The target is the HicA toxin of a bacterial toxin-antitoxin system.

Target sequence: MDKRSVEKGLQKKGFVKDGGDHHYFVYFSMEGKKTPVKTKTSHGSSKYKTLGAPLIAQMARQCKLTKQEFTDLIECPLSQKKYEEQLLDQEII

Starting nanobody (VHH), numbered sequentially rather than by an antibody scheme: QVQLQESGGGLVQAGGSLRLSCAASGTIDSIGIGGWYRQAPGKERELVASIFPAGNTYYADSVKGRFTISRDNAKNTVYLQMNSLKPEDTAVYYCAVIDWKDLFNSPGYPYWGQGTQVTVSS

The two are predicted to dock like this:
Amino acid sequence: MDKRSVEKGLQKKGFVKDGGDHHYFVYFSMEGKKTPVKTKTSHGSSKYKTLGAPLIAQMARQCKLTKQEFTDLIECPLSQKKYEEQLLDQEII
Amino acid sequence: QVQLQESGGGLVQAGGSLRLSCAASGTIDSIGIGGWYRQAPGKERELVASIFPAGNTYYADSVKGRFTISRDNAKNTVYLQMNSLKPEDTAVYYCAVIDWKDLFNSPGYPYWGQGTQVTVSS
């Protein structure tokens, strides 16, 4: 998956980019509350423009999603509202 | 200290419009997350709308398509444009702000406005 598209997709769904070397994204609830859910798109190098399958799988797990649900989150079918409902149902937030 | 001042509330007929403003002053860097909440008599406070740093927004289902949240970071101000108002929108409206510099260190909204009354008559 394209790195910029994944980062943009996360930010459209309530993730806020934390500055610094790691490109961390932290989920904030629809009410603006910082949650323990976070993921990152790189490990210190910005020369890679695509995210490989192992990293996508790790990001999906960190977001408490299956790989397909993570793809749906990024590519729009999974809304922030439905994502937050899943997190609440799992008692993660 | 950050101080939030709401304005723009009042009495309006059903179908009318109001624009609420929430100006942040004091030691604020820039608005990271902004939100509008409302509380009707005998009800719990509810989220109406929020705006995130990338500009993405969320709206409660009851107001979606009628209300628009926006911000002006040069003025450190959050707005709520309310169109097609209904008597059910009658409430005290509160703004809340998290400063960008505090976003990852704050457990929630540290700054709230005092509230502005919106009354929609039939």

All structures and binding effects described here are predicted by computation, and none is measured.

## Step 1: W100R/P107R

Scoring W100R/P107R suggests better binding to the target. In the binder's CDR3, W100 rests against target V16 and P107 only grazes target K33. Neither arginine finds a lasting partner, and binder Y109 loses touch with target E31. The contacts do not explain the gain, and neither replacement can be credited alone. Both enter the parent sequence, the best design so far.

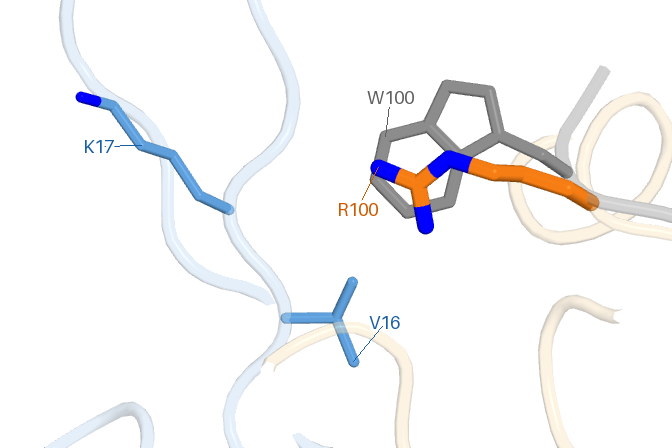
W100R, with the old side chain in gray, the new one in orange and target V16 and K17 in blue. These views use one predicted model apiece and draw its polar contacts as dashes; the text goes by what most predictions agree on, which may be fewer bonds.

## Step 2: F52Y

Versus the parent sequence, the F52Y variant is probably an equally good binder. F52, in CDR2, lies against target G14, F28 and M30. Tyrosine keeps G14, trades the other two for V16 and hydrogen-bonds to target Q80. Nearby, binder Y37 gains hydrogen bonds to the target backbone while S50 loses its own. The gains and losses seem to cancel, and F52 stays.

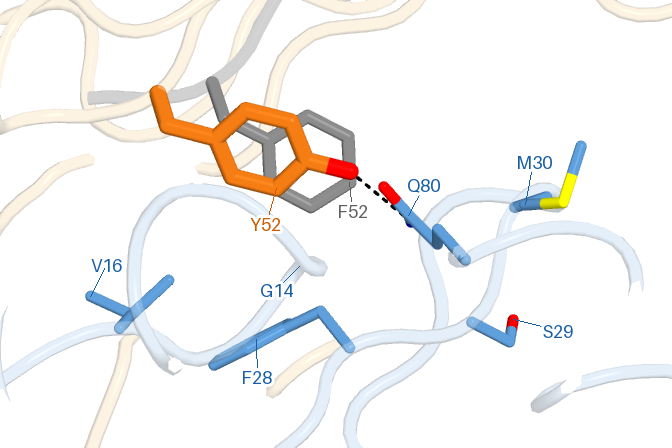
F52Y beside target G14, V16, F28, S29, M30 and Q80.

## Step 3: N105D

If N105D is introduced into the binder, predicted binding stays about the same. This CDR3 residue only brushes target K34, as either asparagine or aspartate. The added negative charge forms no salt bridge with the lysine, which may be why it brings nothing. N105 is retained.

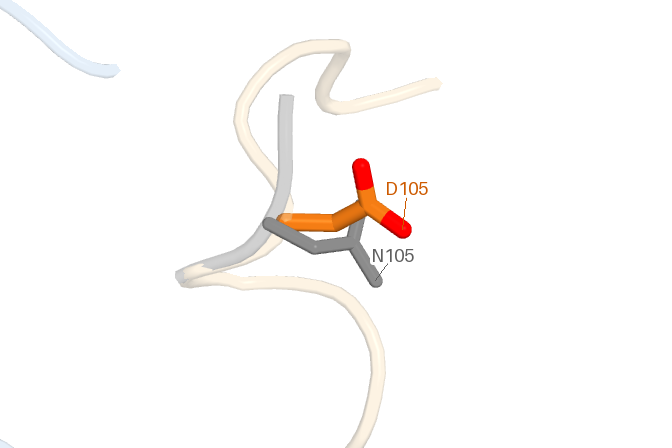
N105D, with no target residue near enough to be drawn.

## Step 4: F52I/N56Q

Once F52I/N56Q is in the sequence, affinity is expected to be much lower. In the parent's CDR2, F52 meets target G14, F28 and M30, while N56 hydrogen-bonds to the backbone of target Q11 and leans on K12. The variant cannot be placed reliably on the target, so its contacts are unknown. Losing the flat ring, lengthening the amide side chain, or both could be responsible. The pair is dropped.

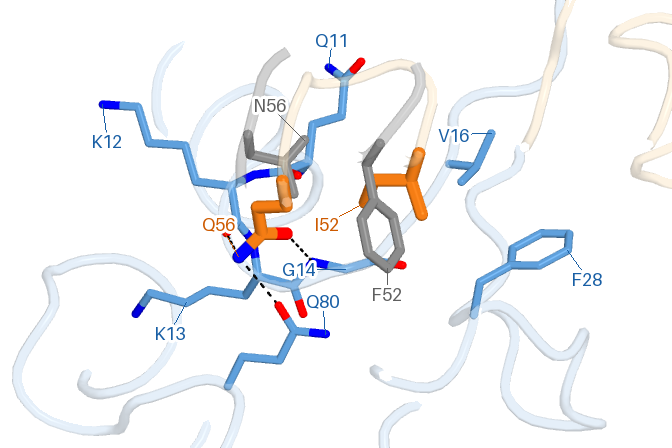
F52I/N56Q with target Q11, K12, K13, G14, V16, F28 and Q80.

## Step 5: N56G

N56G in the binder, compared with the parent sequence, produces tighter predicted binding. Glycine gives up the hydrogen bond to target Q11 and only skims Q11 and K12. Binder Y37 also loses its hydrogen bond to the backbone of target E31. Lost contacts cannot account for a gain, but a side chain may be crowded against this target helix, or CDR2 may benefit from the backbone angles open to glycine. N56G joins the parent sequence.

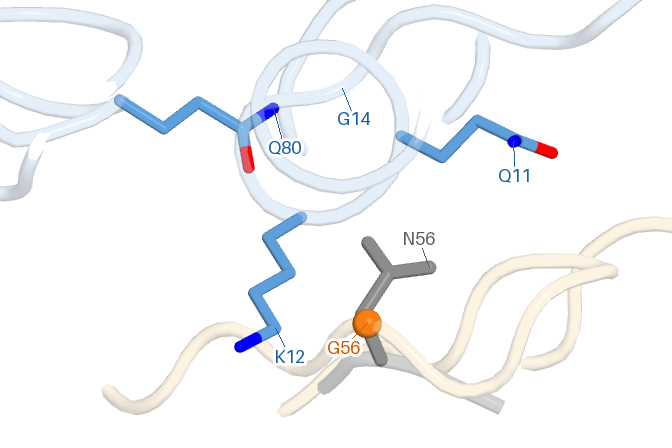
N56G next to target Q11, K12, G14 and Q80.

## Step 6: F52W/Y109P

Scoring F52W/Y109P suggests poorer binding. Tryptophan keeps the contact with target G14, hydrogen-bonds to its backbone and reaches M30 and Q80, but leaves target F28. Position 109, in CDR3, has no persistent contact before or after. The larger ring may fit less well, or proline may distort the loop, and this step cannot separate the two. Neither is kept.

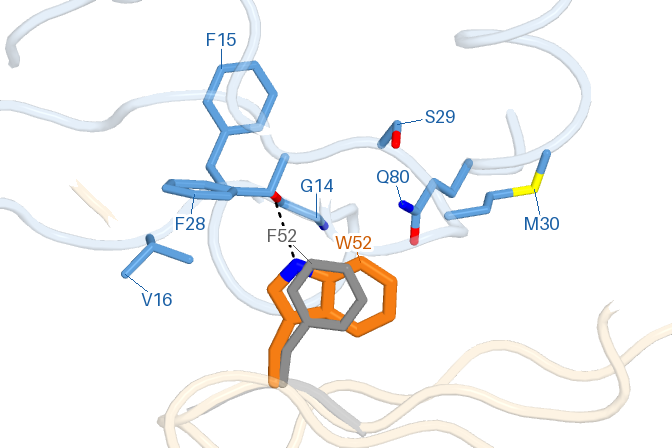
F52W among target G14, F15, V16, F28, S29, M30 and Q80.

## Step 7: G108I

Against the parent sequence, the G108I variant is probably the weaker binder. G108, in CDR3, has no regular partner, whereas isoleucine reaches target F28 and K34. Binder F104 also gains target K17, and the backbone of N105 hydrogen-bonds to target K34. The added contacts leave the decline unexplained, though a branched side chain may strain a loop that relies on glycine. G108 stays.

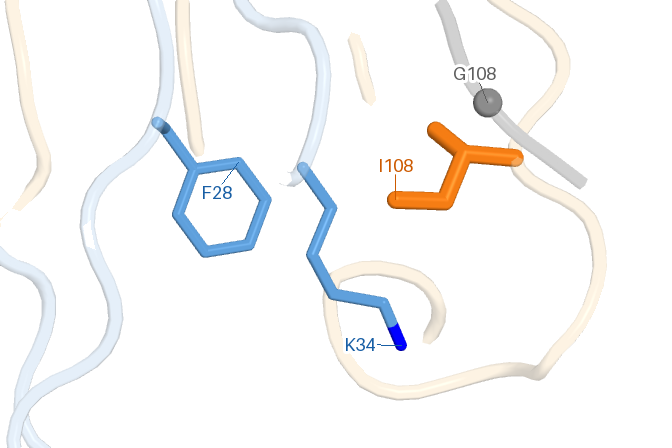
G108I with target F28 and K34.

## Step 8: I98K

With I98K introduced, modelled binding to the target hardly changes. I98, in CDR3, sits against target G32, and lysine hydrogen-bonds to the backbone of that same glycine. A polar contact apparently substitutes for a nonpolar one at no net benefit, so the parent keeps I98.

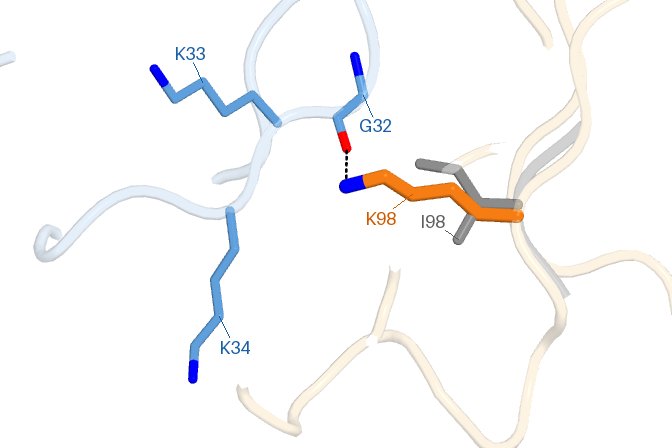
I98K near target G32, K33 and K34.

## Step 9: G56L

Once G56L is in place, predicted affinity is far lower. Where glycine just skims target Q11 and K12, leucine presses against K12 and K13, and binder Y37 regains its hydrogen bond to the backbone of target E31. Again, more contact does not mean a better result. A bulky hydrophobic group plausibly suits this polar stretch of helix poorly, or the loop misses its glycine. G56 remains.

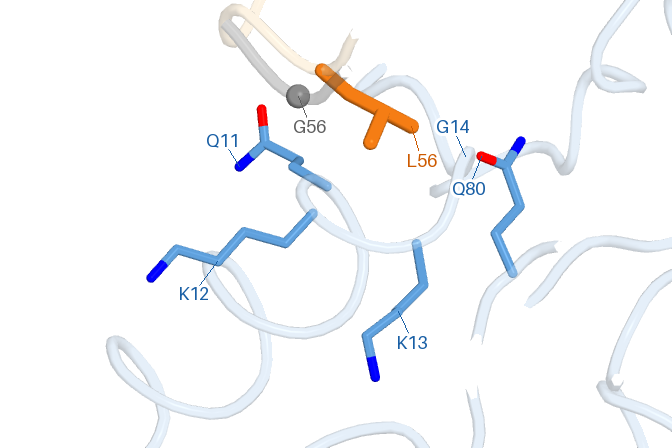
G56L against target Q11, K12, K13, G14 and Q80.

## Step 10: G56E

Relative to the parent sequence, G56E produces much looser binding in the prediction. The light touch of glycine on target Q11 and K12 gives way to a complex too uncertain to interpret. Although glutamate might seem a match for the nearby target lysines, the pattern at 56 points to size or backbone freedom mattering more than charge. Glycine fares best, asparagine next, and leucine and glutamate poorly. G56E is discarded.

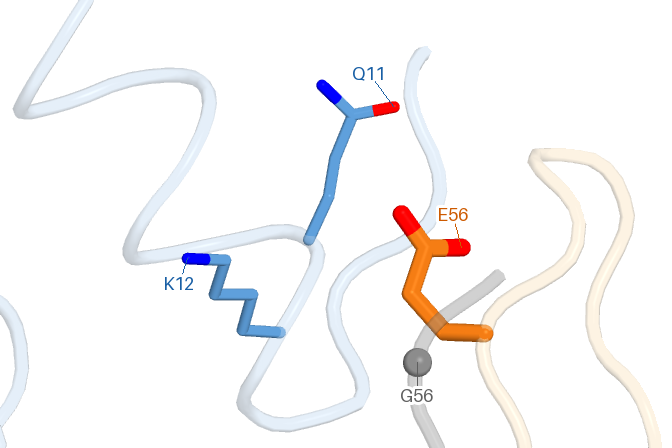
G56E with target Q11 and K12.

## Step 11: F52H

Scoring F52H suggests much poorer binding. Histidine still meets target G14, but it exchanges the nonpolar contact with target F28 for a hydrogen bond to that residue's backbone. Tyrosine also leaves F28 and is tolerated, so that loss alone is unlikely to be the cause. More probably, the smaller, more polar ring covers this patch less well than a six-membered one. F52 is retained.

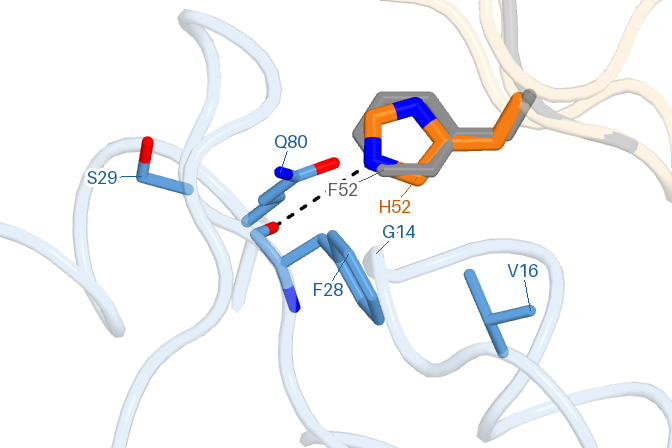
F52H beside target G14, V16, F28, S29 and Q80.

## Step 12: P53V

Versus the parent sequence, the P53V variant is probably a far weaker binder. Proline and valine both contact target V16 from CDR2, and binder F104 even picks up target K17. The contacts offer no reason for the drop. Proline's rigid ring may hold CDR2 in a shape that valine does not maintain. P53 stays.

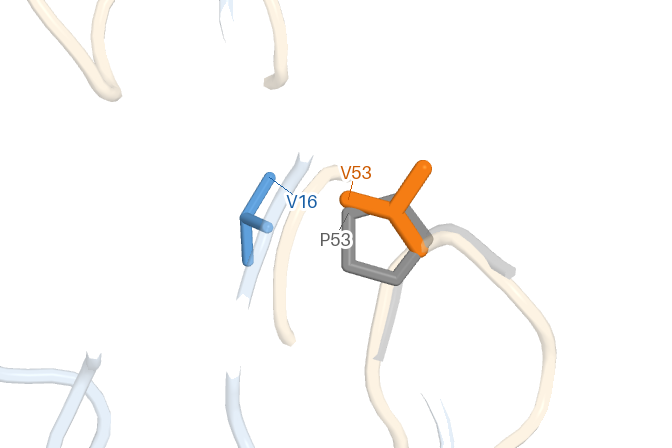
P53V against target V16.

## Step 13: R100K

If R100K is introduced, binding is expected to stay about level. R100 at most brushes target V16 and K17, and lysine has no consistent contact, although binder F104 gains target K17. Exchanging one long cationic side chain for another at the edge of the interface seems to matter little. R100 is kept.

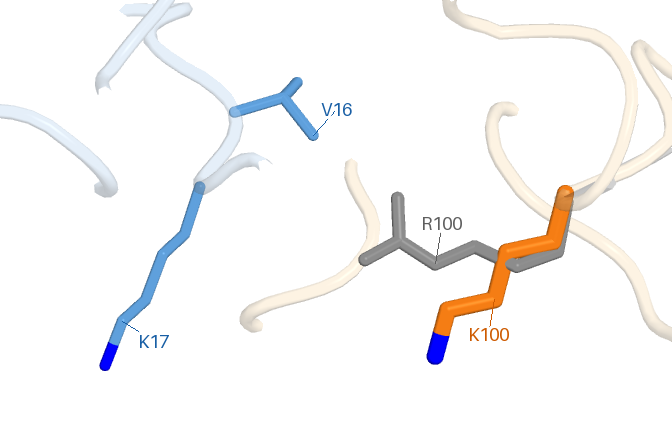
R100K near target V16 and K17.

## Step 14: R100H

With R100H in the sequence, computed affinity is essentially unchanged. Histidine loses arginine's faint contact with target V16 and K17 and makes no stable one of its own. Because histidine is mostly uncharged at neutral pH, position 100 appears not to need a positive charge. The parent sequence is unaltered.

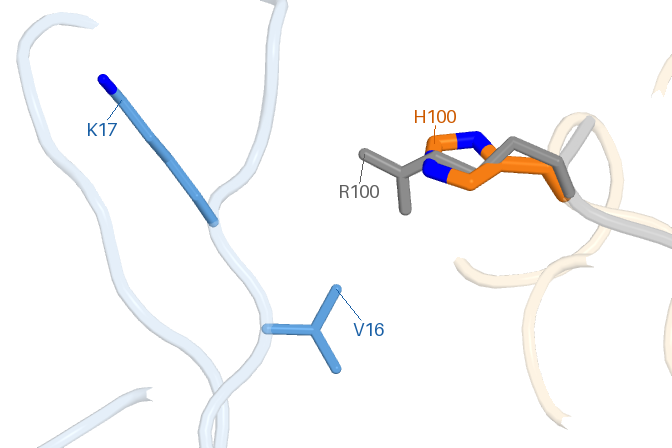
R100H near target V16 and K17.

## Step 15: F104L/Y109F

F104L/Y109F, set against the parent sequence, produces far looser predicted binding. F104, in CDR3, spreads across target V16, D18, V26 and F28, while leucine keeps only the hydrogen bond from its backbone to target K34. F109 gains target E31 as binder L47 loses it, and binder S106 adds hydrogen bonds to the backbone of target G32 and K34. Losing the broad aromatic contact on the target's strands is the likeliest cause, though F104L is not tested alone. Both replacements are dropped.

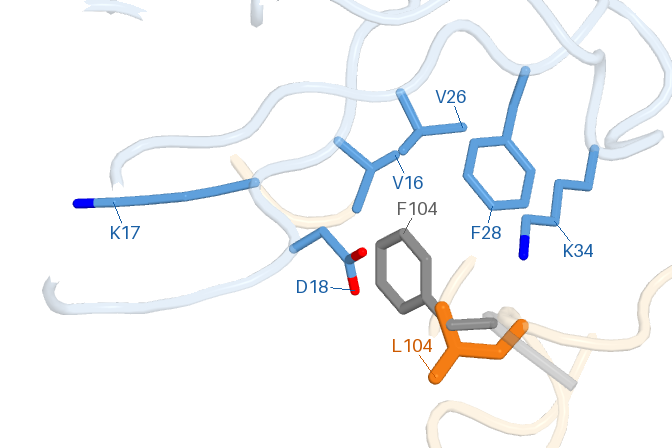
F104L with target V16, K17, D18, V26, F28 and K34.

## Step 16: Y58A

Scoring Y58A suggests stronger binding. Y58, in CDR2, touches target M30 and K81, and alanine keeps only M30. Other binder residues gain contacts: F52 with target Q80, framework D61 with K81, and F104 with K17. Removing the large ring may let the binder settle closer to the helix carrying Q80 and K81. Y58A is carried into the parent sequence.

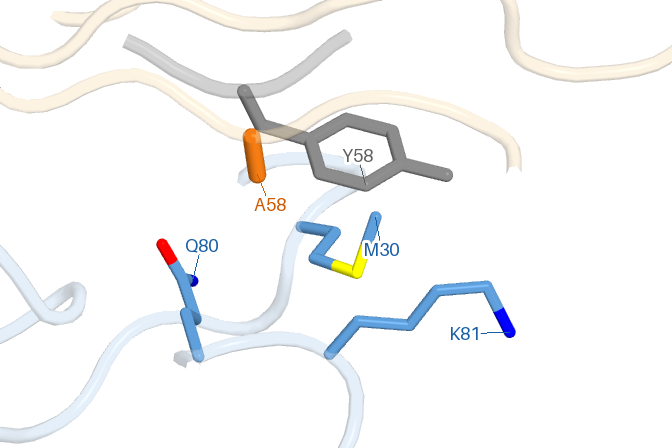
Y58A beside target M30, Q80 and K81.

## Step 17: F52R

Compared with the parent sequence, the F52R variant is probably a much weaker binder. Arginine gives up target G14, F28 and Q80, touching V16 instead and hydrogen-bonding to the backbone of S29 and M30. Binder Y37 also bonds to the backbone of target E31. As with histidine, new hydrogen bonds do not appear to make up for the missing six-membered ring. F52 stays.

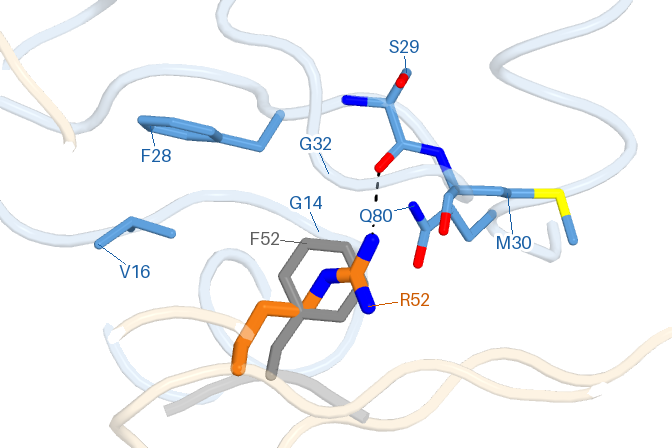
F52R among target G14, V16, F28, S29, M30, G32 and Q80.

## Step 18: I33L

If I33L is introduced, predicted binding weakens. I33, in CDR1, contacts target F28 and G32, but leucine reaches only G32, and binder Y37 loses its contact with target E31. The two side chains are the same size, so the position of the branch probably decides the fit against F28. I33 is retained.

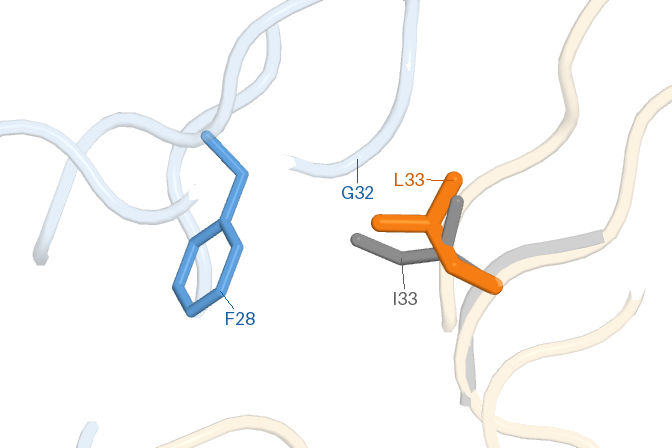
I33L with target F28 and G32.

## What the predictions favor

The best design carries N56G/Y58A/W100R/P107R. It has a confidently modelled interface and is predicted to bind far better than the starting nanobody.

Final sequence: QVQLQESGGGLVQAGGSLRLSCAASGTIDSIGIGGWYRQAPGKERELVASIFPAGGTAYADSVKGRFTISRDNAKNTVYLQMNSLKPEDTAVYYCAVIDRKDLFNSRGYPYWGQGTQVTVSS

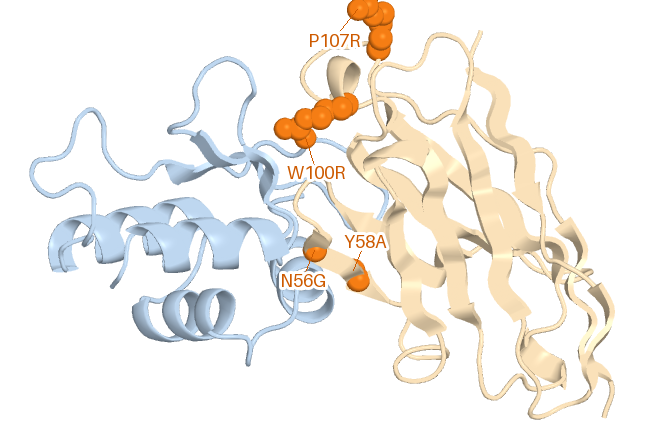
The final complex, with the target in pale blue, the binder in pale orange and side chains that differ from the start as orange spheres.

The predictions favor a binder that covers the nonpolar surface around target V16, V26 and F28. Binder F104 spans this patch, joined by I33 and L103 at F28 and by P53 at V16. Position 52, beside target G14, F28 and Q80, does best with phenylalanine or tyrosine. Isoleucine is preferred to leucine at 33, proline to valine at 53, and, less certainly, phenylalanine to leucine at 104.

Around this core, binder Y37, L47, A58 and I98 line the target's M30–G32 loop, S50 hydrogen-bonds to the backbone of M30, and D61 forms a salt bridge with target K81. Small residues are favored facing the target's helices, with glycine at 56 and alanine at 58. The alternatives tried at 98 and 105, and lysine or histidine at 100, make little difference.

The changes to avoid are histidine or arginine at 52, larger side chains at 56 and isoleucine in place of G108. Extra contacts and hydrogen bonds do not reliably improve predicted binding here, whereas trimming side chains at 56 and 58 while preserving the aromatic core does.